# Designing a minibinder against a SecDF P1 head subdomain protein

The target is a SecDF P1 head subdomain domain-containing protein from Rhodopseudomonas.

Target sequence: MINSFSVVTGGRITERPIAFSLVYRRRRVDVELPDVVAIEAHEDITFVLPDGELKSFRAPRVAVTLAPRGQLQIQRLTTAHVGEVMKILVCNEVVSRPRIREPLGQHPTFNITANDFADAEALAVKMRRGWVRPELRVVGGVTT

Starting binder: MKKEVLEAGIKLADKLPDAKDRRAVIVYLMVYLGEPDYLFSGNTIKFSKAATKMLNEIKASKSFQEYEKER

Folding the sequences together gives this model.
């Protein structure tokens, strides 16, 4: 039954849950789940040296892979504000306040640090579940 | 101290002309120093000879050496 999936999202099946948001002052980008290709927790990162040797370090993080629309959203905001501190929100709660060192979004994958692998996994679960804007939960039941 | 070492290293890395080289050195520093809040692109980070030389210069600096003694 289609209704075996209970949707509590303002009464519309077409609700678009937000995987995460990027915020700078009054500017906000909400990246919706349909624009996310993958969300993966990783524990290690590998550096490849000029001689081909590999060097690995512990770097617990969530790797988020975006579809082209999500890439463009992030690229536009981050390109305008290199050098500034932004907030990353998951389930509309601040999880990170990184300084933007380079524009993001030209590569489909970016990484958000976590304290350990368990926290990265928990964050990935929250992102995959998504967050529905409050105005769409109650009043957003109106058909577009 | 950790934050000052990171920012000093980033200032040196910013002198690299190639964006991939700058990213490689900066990501390495943030990972090595344990910076809690950062973003980066990609998953595998490749070092050129120029990026490696810059990283070695940063690691040989007085401020970096002092951090290593106290950690």
């Amino acid at each position: 039954m289609i209704n075996s999936f209970s949707v509590v999202t303002g009464g519309r099946i077409t609700e678009r849950p937000i995987a995460f948001s990027l915020v700078y002052r009054r500017r906000r980008v909400d990246v919706e789940l349909p624009d996310v290709v993958a969300i993966e927790a990783h524990e290690d990162i590998t550096f490849v040296l000029p001689d081909g040797e590999l060097k690995s370090f512990r770097a617990p993080r969530v790797a988020v892979t975006l579809a082209p629309r999500g890439q463009l959203q992030i690229q536009r905001l981050t390109t305008a504000h290199v050098g500034e501190v932004m907030k990353i929100l998951v389930c509309n709660e601040v999880v990170s306040r990184p300084r933007i060192r380079e524009p993001l979004g030209q590569h489909p994958t970016f990484n958000i640090t976590a304290n350990d692998f368990a926290d990265a996994e928990a964050l990935a679960v929250k992102m995959r579940r998504g967050w529905v804007r409050p105005e769409l939960r109650v009043v957003g039941g109106v058909t577009t | 101290m950790k934050k000052e070492v990171l920012e000093a290293g980033i200032k040196l890395a910013d002198k690299l002309p190639d964006a991939k080289d700058r990213r490689a050195v900066i990501v390495y520093l943030m990972v090595y120093l344990g910076e809690p809040d950062y973003l980066f692109s990609g998953n595998t980070i490749k070092f050129s000879k120029a990026a490696t030389k810059m990283l070695n210069e940063i690691k040989a600096s007085k401020s970096f050496q002092e951090y290593e003694k106290e950690r």

All structures and binding effects described here are computed predictions, not experimental measurements.

## Trial 1: Val27Ala, Tyr28Leu, Phe47Ser

In the starting design, the first reference, binder Val27, Tyr28 and Phe47 all press against target Phe47. Binder Tyr28 also meets target Phe57, and binder Phe47 meets target Leu49. Basically, these changes push predicted binding sharply downward. Ala27 loses steady contact, Leu28 leaves target Phe57, and Ser47 keeps only its backbone hydrogen bond to target Val48. Together, the smaller side chains probably hollow out a hydrophobic cluster.

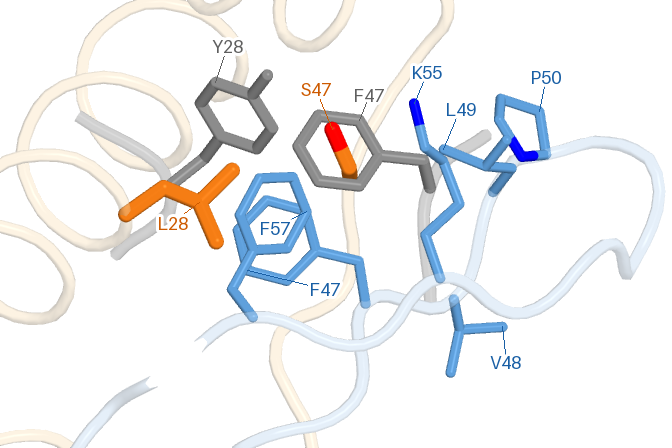
Phe47Ser and Tyr28Leu, with old side chains gray, new ones orange, and target residues including Phe47, Leu49 and Phe57 blue. Only one of the repeated predictions is pictured each time, with dashes for its possible hydrogen bonds; the description keeps to bonds found in a majority of the models.

## Trial 2: Asp37Asn

Binder loop residue Asp37 hydrogen-bonds to target Ser96 and rests against target Arg97. Given Asp37Asn, the model expects essentially unaltered binding, and the reference stays. Asn37 only grazes this stretch, suggesting that the original charge and contacts add little.

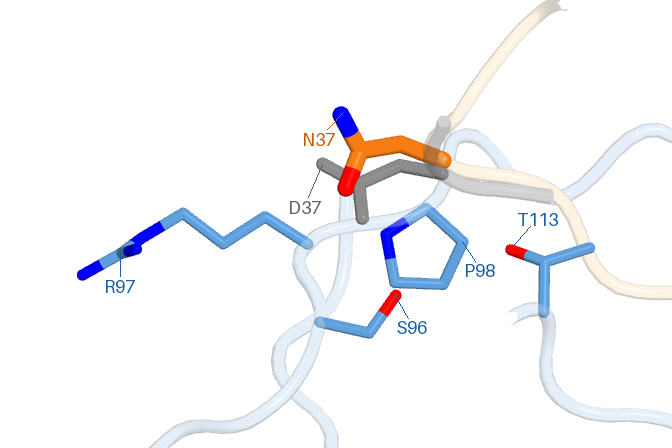
Asp37Asn beside target Ser96, Arg97 and Pro98.

## Trial 3: Ile26Ser, Ile45Val, Lys49Arg

The binder's helical Ile26 brushes target Arg101, its strand residue Ile45 contacts target Phe47 and pairs with target Val48, and its helical Lys49 meets target Pro50. The variant's predicted affinity is roughly maintained, and the changes are not kept. Val45 and Arg49 preserve the old contacts, as conservative replacements often do, while Ser26 gives up only a marginal one.

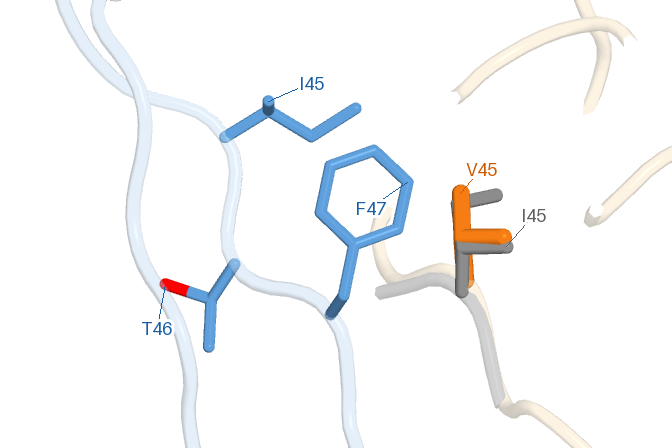
Ile45Val beside target Ile45, Thr46 and Phe47.

## Trial 4: Phe47Tyr

Phe47, on the binder's second strand, lies against target Phe47 and Leu49. With Phe47Tyr, modelled binding deteriorates greatly versus the reference. Tyr47 retains the aromatic contact and backbone pairing but loses target Leu49. A polar hydroxyl may fit poorly in this hydrophobic patch.

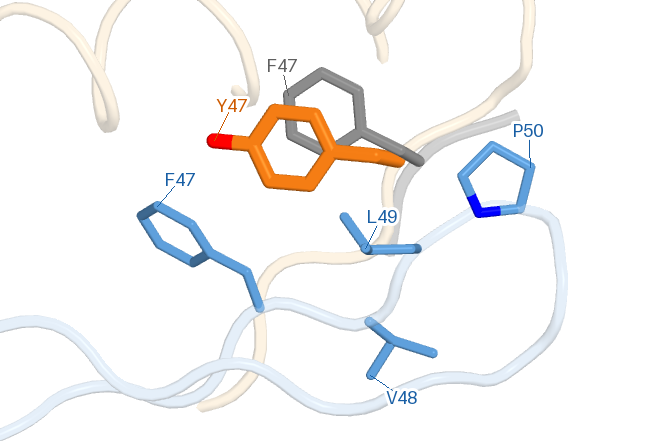
Phe47Tyr beside target Phe47, Val48 and Leu49.

## Trial 5: Val27Phe, Phe40Ile, Gly42Glu

Binder Val27 touches target Phe47, while binder Phe40, on the first strand, contacts target Ile45, Arg61 and Asn111. The backbone of binder Gly42 hydrogen-bonds to target Thr109 and Asn111. Basically, the trio pushes predicted binding downward. Phe27 reaches target Ile45, but Ile40 loses its packing and backbone pairing, and Glu42 loses its hydrogen bonds. Disruption around the strand plausibly outweighs the gain.

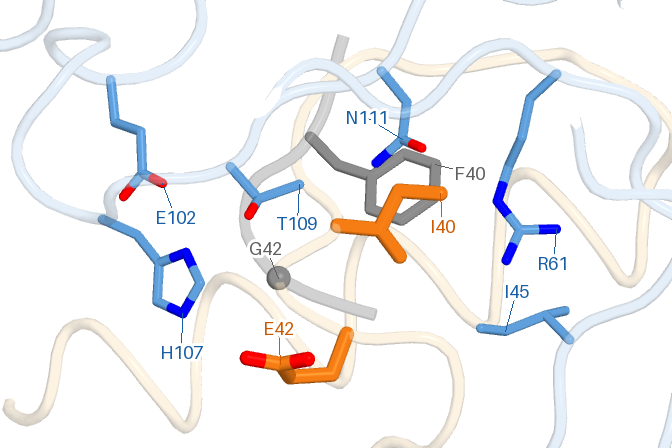
Phe40Ile and Gly42Glu beside target Ile45, Arg61, Thr109 and Asn111.

## Trial 6: Ser41Asp

Ser41, on the binder's first strand, sits loosely beside the target loop containing Leu104 and His107. Given Ser41Asp, the model expects improved binding, and this variant becomes the reference. Asp41 nestles against both residues and hydrogen-bonds to the backbone of target Gly105, Gln106 and His107. Its carboxylate likely accepts bonds from loop amides that the shorter serine cannot span.

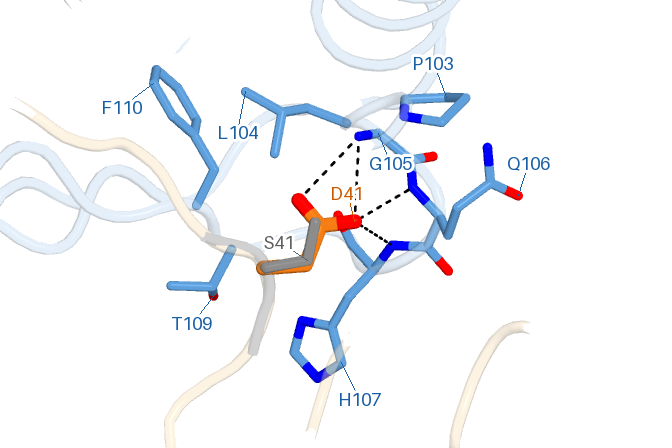
Ser41Asp beside target Leu104, Gly105, Gln106 and His107.

## Trial 7: Tyr38Pro

Binder loop residue Tyr38 rests on target Thr113 and hydrogen-bonds to it through its own backbone. The Tyr38Pro variant's predicted affinity increases, making it the reference. Pro38 keeps both interactions, and binder Glu35 gains a salt bridge to target Arg101. Proline restricts backbone motion, so it may hold the loop in a favorable shape.

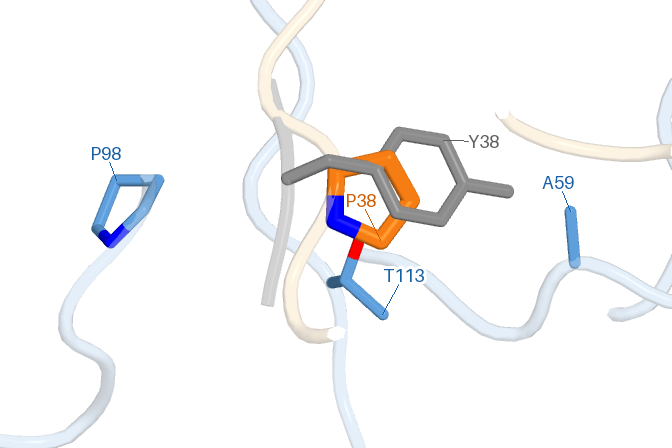
Tyr38Pro beside target Ala59, Pro98 and Thr113.

## Trial 8: Lys46Tyr

Lys46, on the binder's second strand, lies against target Val48. With Lys46Tyr, computed binding holds about steady versus the reference, which is retained. Tyr46 makes the same contact, so an aromatic ring apparently serves as well as lysine's hydrocarbon stem.

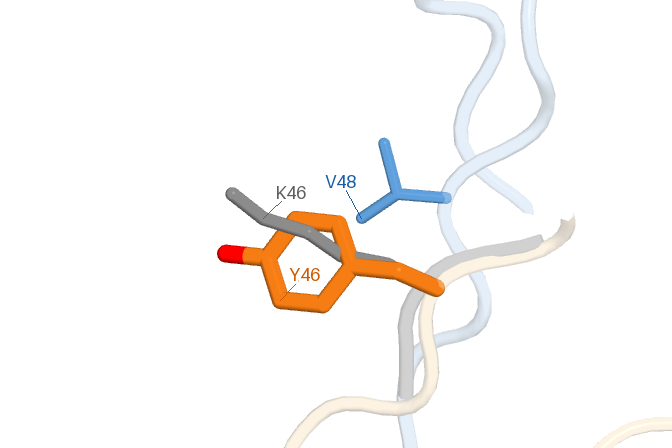
Lys46Tyr beside target Val48.

## Trial 9: Val31Pro, Leu39Glu, Phe47Tyr

Binder Val31 contacts target Ile45 and Phe57, and binder Phe47 contacts target Phe47 and Leu49. Binder Leu39 occupies a pocket formed by target Ile88, Pro98, Leu104, Phe110 and Ile112. Basically, these changes push predicted binding far downward. No reliable bound arrangement emerges. A proline within a helix, a charge facing a hydrophobic pocket and the tyrosine already disfavored alone could each contribute.

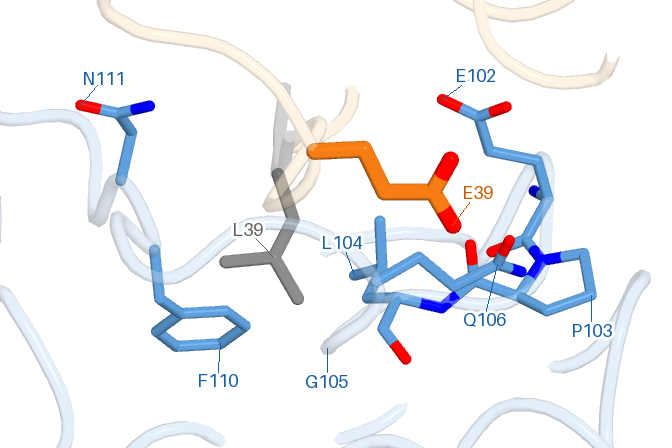
Leu39Glu, with the variant laid onto the earlier design's pose, near target Glu102, Leu104 and Phe110.

## Trial 10: Val31Ile

Val31 projects from the binder's second helix onto target Ile45 and Phe57. Given Val31Ile, the model expects much the same binding, so valine stays. Ile31 touches the same partners, suggesting room for an extra carbon but little reward for it.

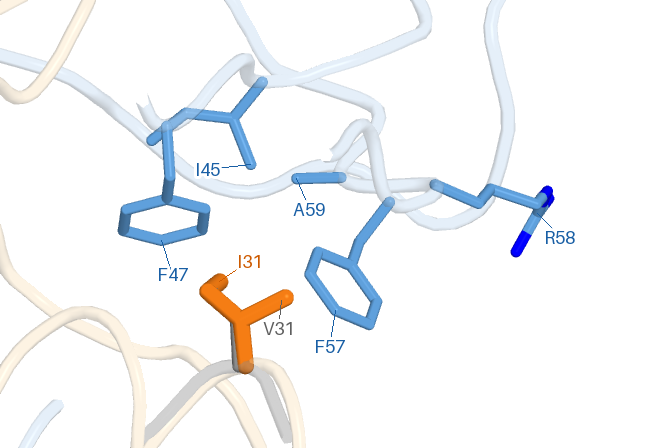
Val31Ile beside target Ile45, Phe47 and Phe57.

## Trial 11: Leu39Tyr

Leu39 reaches from the binder's first strand into the hydrophobic pocket around target Phe110. The Leu39Tyr variant's predicted affinity decreases steeply. Tyr39 contacts only target Glu102 and Leu104, abandoning most of the pocket. The ring is probably too bulky to fit.

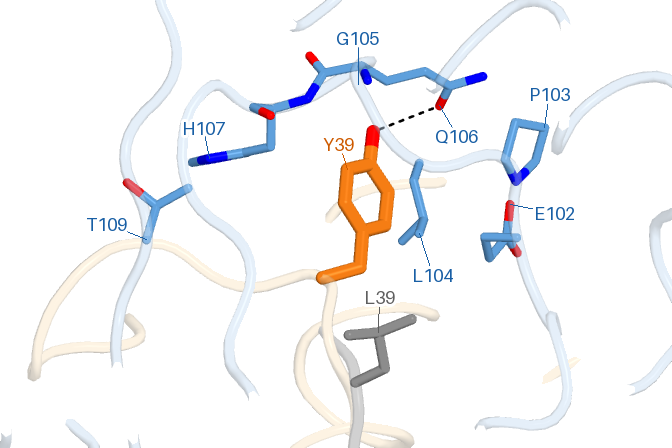
Leu39Tyr, with the old binder laid onto the new pose, near target Glu102 and Leu104.

## Trial 12: Tyr28Trp

Tyr28, on the binder's second helix, leans on target Phe47 and Phe57. With Tyr28Trp, modelled binding deteriorates severely versus the reference. Trp28 keeps both partners, so its own contacts do not explain the drop. Binder Tyr32 loses target Phe57 and binder Met30 loses target Arg101, hinting that the larger ring shifts the helix.

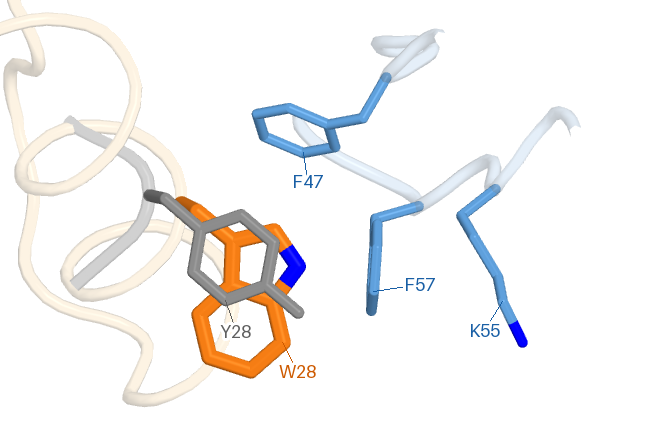
Tyr28Trp beside target Phe47, Lys55 and Phe57.

## Trial 13: Leu6Glu, Ala24Asn, Phe40Trp

The binder's helical Leu6 and Ala24 skim target Arg101 and Phe47, respectively, while binder Phe40 contacts target Ile45, Arg61 and Asn111. Basically, the combination pushes predicted binding strongly downward. Trp40 keeps its packing and strand pairing but loses another hydrogen bond to target Asn111, and Asn24 remains peripheral. Glu6 makes no lasting contact, and binder Glu7 and Ile10 release target Arg101. The first helix may shift, though no single change can be blamed.

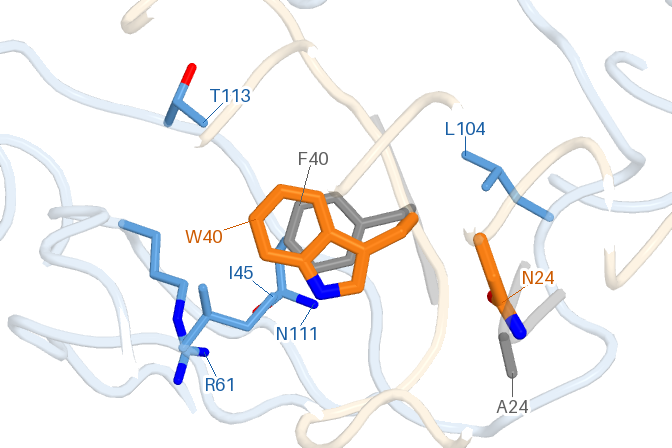
Phe40Trp and Ala24Asn with target Ile45, Arg61 and Asn111.

## Trial 14: Glu35Ser

Binder loop residue Glu35 forms a salt bridge with target Arg101. Given Glu35Ser, the model expects greatly diminished binding. Ser35 has no stable target partner, and a new bridge from binder Arg22 to target Glu102 does not compensate. The lost charge pair likely helps anchor the loop.

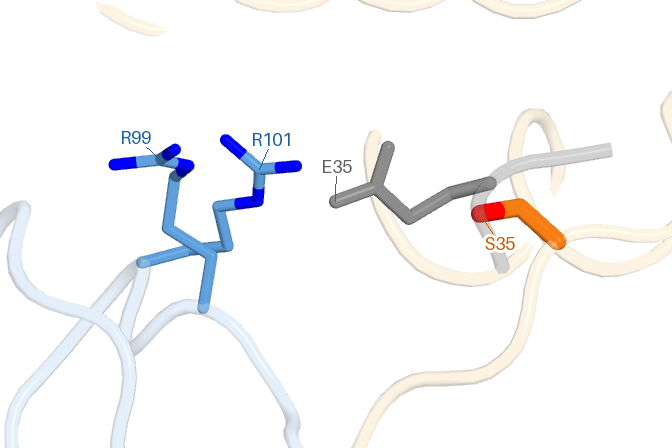
Glu35Ser beside target Arg99 and Arg101.

## Trial 15: Ser48Trp

Ser48, in the loop after the binder's second strand, lightly touches target Pro50. The Ser48Trp variant's predicted affinity decreases sharply. The model cannot place the binder confidently, so contacts offer no explanation. The short loop may lack room for tryptophan.

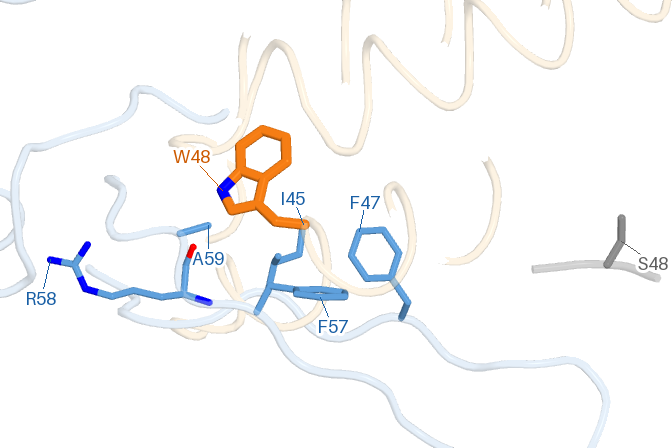
Ser48Trp, with the variant laid onto the earlier design's pose, near target Ile45, Phe47 and Phe57.

## Trial 16: Pro38Phe, Asp41Ser, Asn43Asp

Binder Pro38 contacts target Thr113, binder Asp41 holds the target loop from Leu104 to His107, and binder Asn43 hydrogen-bonds to target Arg61. With these changes, computed binding deteriorates greatly versus the reference. Phe38 keeps its contacts, Ser41 trades the loop for target Glu102, and Asp43 loses target Arg61. Binder Glu35 also loses its salt bridge. Undoing two earlier gains probably accounts for much of the drop, although none of the changes is isolated here.

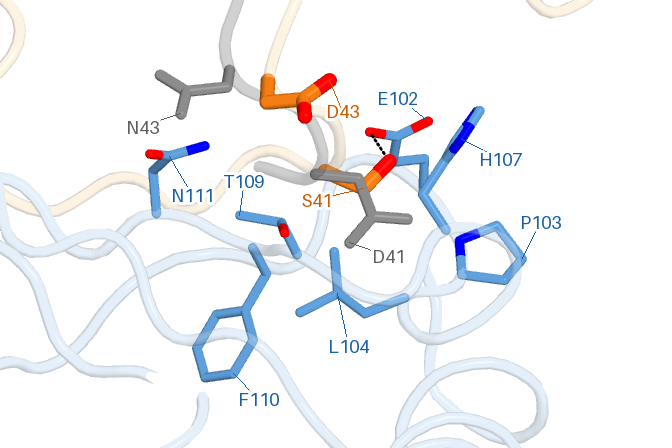
Asp41Ser and Asn43Asp beside target Glu102, Leu104, His107 and Thr109.

## Trial 17: Arg23Asn, Leu39Ala, Lys46Tyr

The binder's helical Arg23 lies against target Glu102 and His107, its Leu39 fills the hydrophobic pocket, and its Lys46 meets target Val48. Basically, these changes push predicted binding upward, and all three enter the reference. Asn23 only brushes target Glu102, Ala39 retains just target Pro98, and Tyr46 keeps its partner.

Binder Arg22 now forms a salt bridge with target Glu102, and binder Ile26 settles against that glutamate too. This rearrangement may offset the emptier pocket. Lys46Tyr alone is about neutral, which points toward the other changes or the combination.

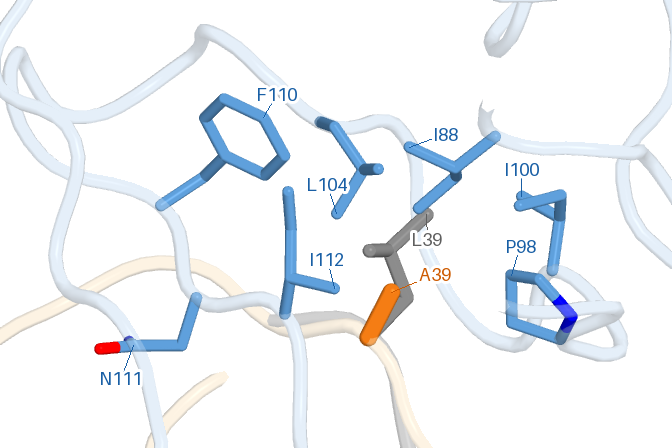
Leu39Ala beside target Ile88, Pro98, Leu104, Phe110 and Ile112.

## Trial 18: Val27Phe, Phe40His, Gly42His

Binder Val27 touches target Phe47, binder Phe40 rests on target Ile45 and Asn111, and binder Gly42 pairs with the backbone of target Thr109. Given these changes, the model expects much weaker binding. Phe27 adds target Ile45, His40 keeps its backbone bonds but loses its packing, and His42 exchanges target Thr109 for His107. The salt bridges from binder Glu7 and Arg22 also disappear. As in trial 5, a poorer fit around the first strand is plausible, but the causes cannot be separated.

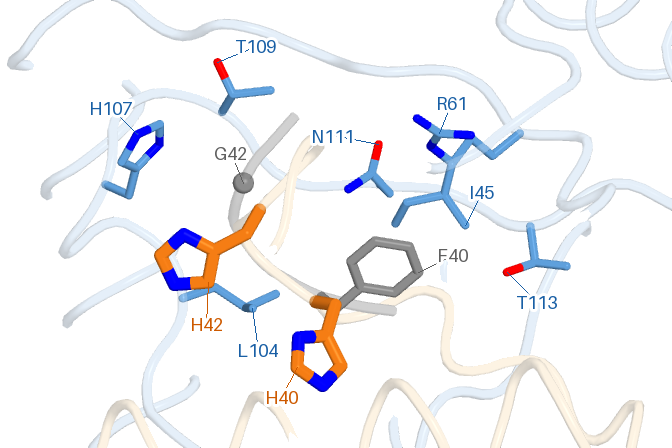
Phe40His and Gly42His beside target Ile45, His107, Thr109 and Asn111.

## The final design

The best design comes from trial 17 and carries Arg23Asn, Tyr38Pro, Leu39Ala, Ser41Asp and Lys46Tyr. Its predicted binding is far better than that of the starting design, and its interface is confidently modelled.

Final binder: MKKEVLEAGIKLADKLPDAKDRNAVIVYLMVYLGEPDPAFDGNTIYFSKAATKMLNEIKASKSFQEYEKER

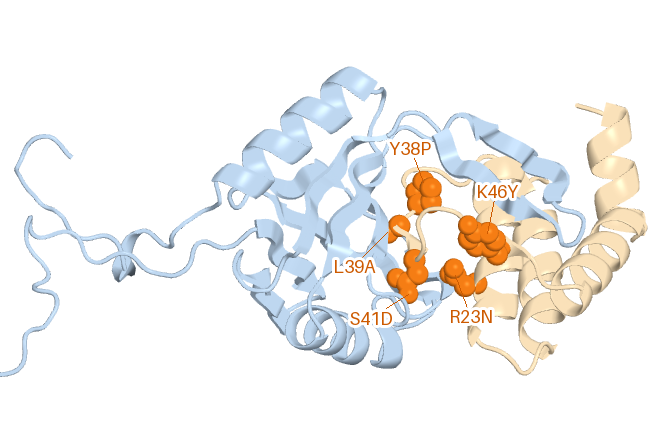
The final complex, with the target pale blue, the binder pale orange, and side chains that differ from the start as orange spheres.

## What this target wants from a binder

The predictions favor a closely fitted hydrophobic surface over target Ile45, Phe47, Leu49 and Phe57, supplied by binder Val27, Tyr28, Val31, Tyr32, Ile45 and Phe47. Valine and isoleucine both appear acceptable at binder positions 31 and 45, but tryptophan at 28 and tyrosine at 47 are strongly disfavored.

They also favor backbone pairing with target Val48, Thr109 and Asn111. Binder Phe40 and Gly42 seem worth keeping, though that evidence comes only from combined changes. Nearby, the preferred binder residues are aspartate at 41 to hydrogen-bond with the target loop, proline at 38, probably for rigidity, and glutamate at 35 to pair with target Arg101.

Binder position 39 appears to suit a small or medium nonpolar side chain, and the pocket need not be full. Binder positions 37 and 46 tolerate the replacements tried. The predictions argue against bulky aromatics at binder positions 39 and 48, and against shrinking several residues of the hydrophobic cluster at once.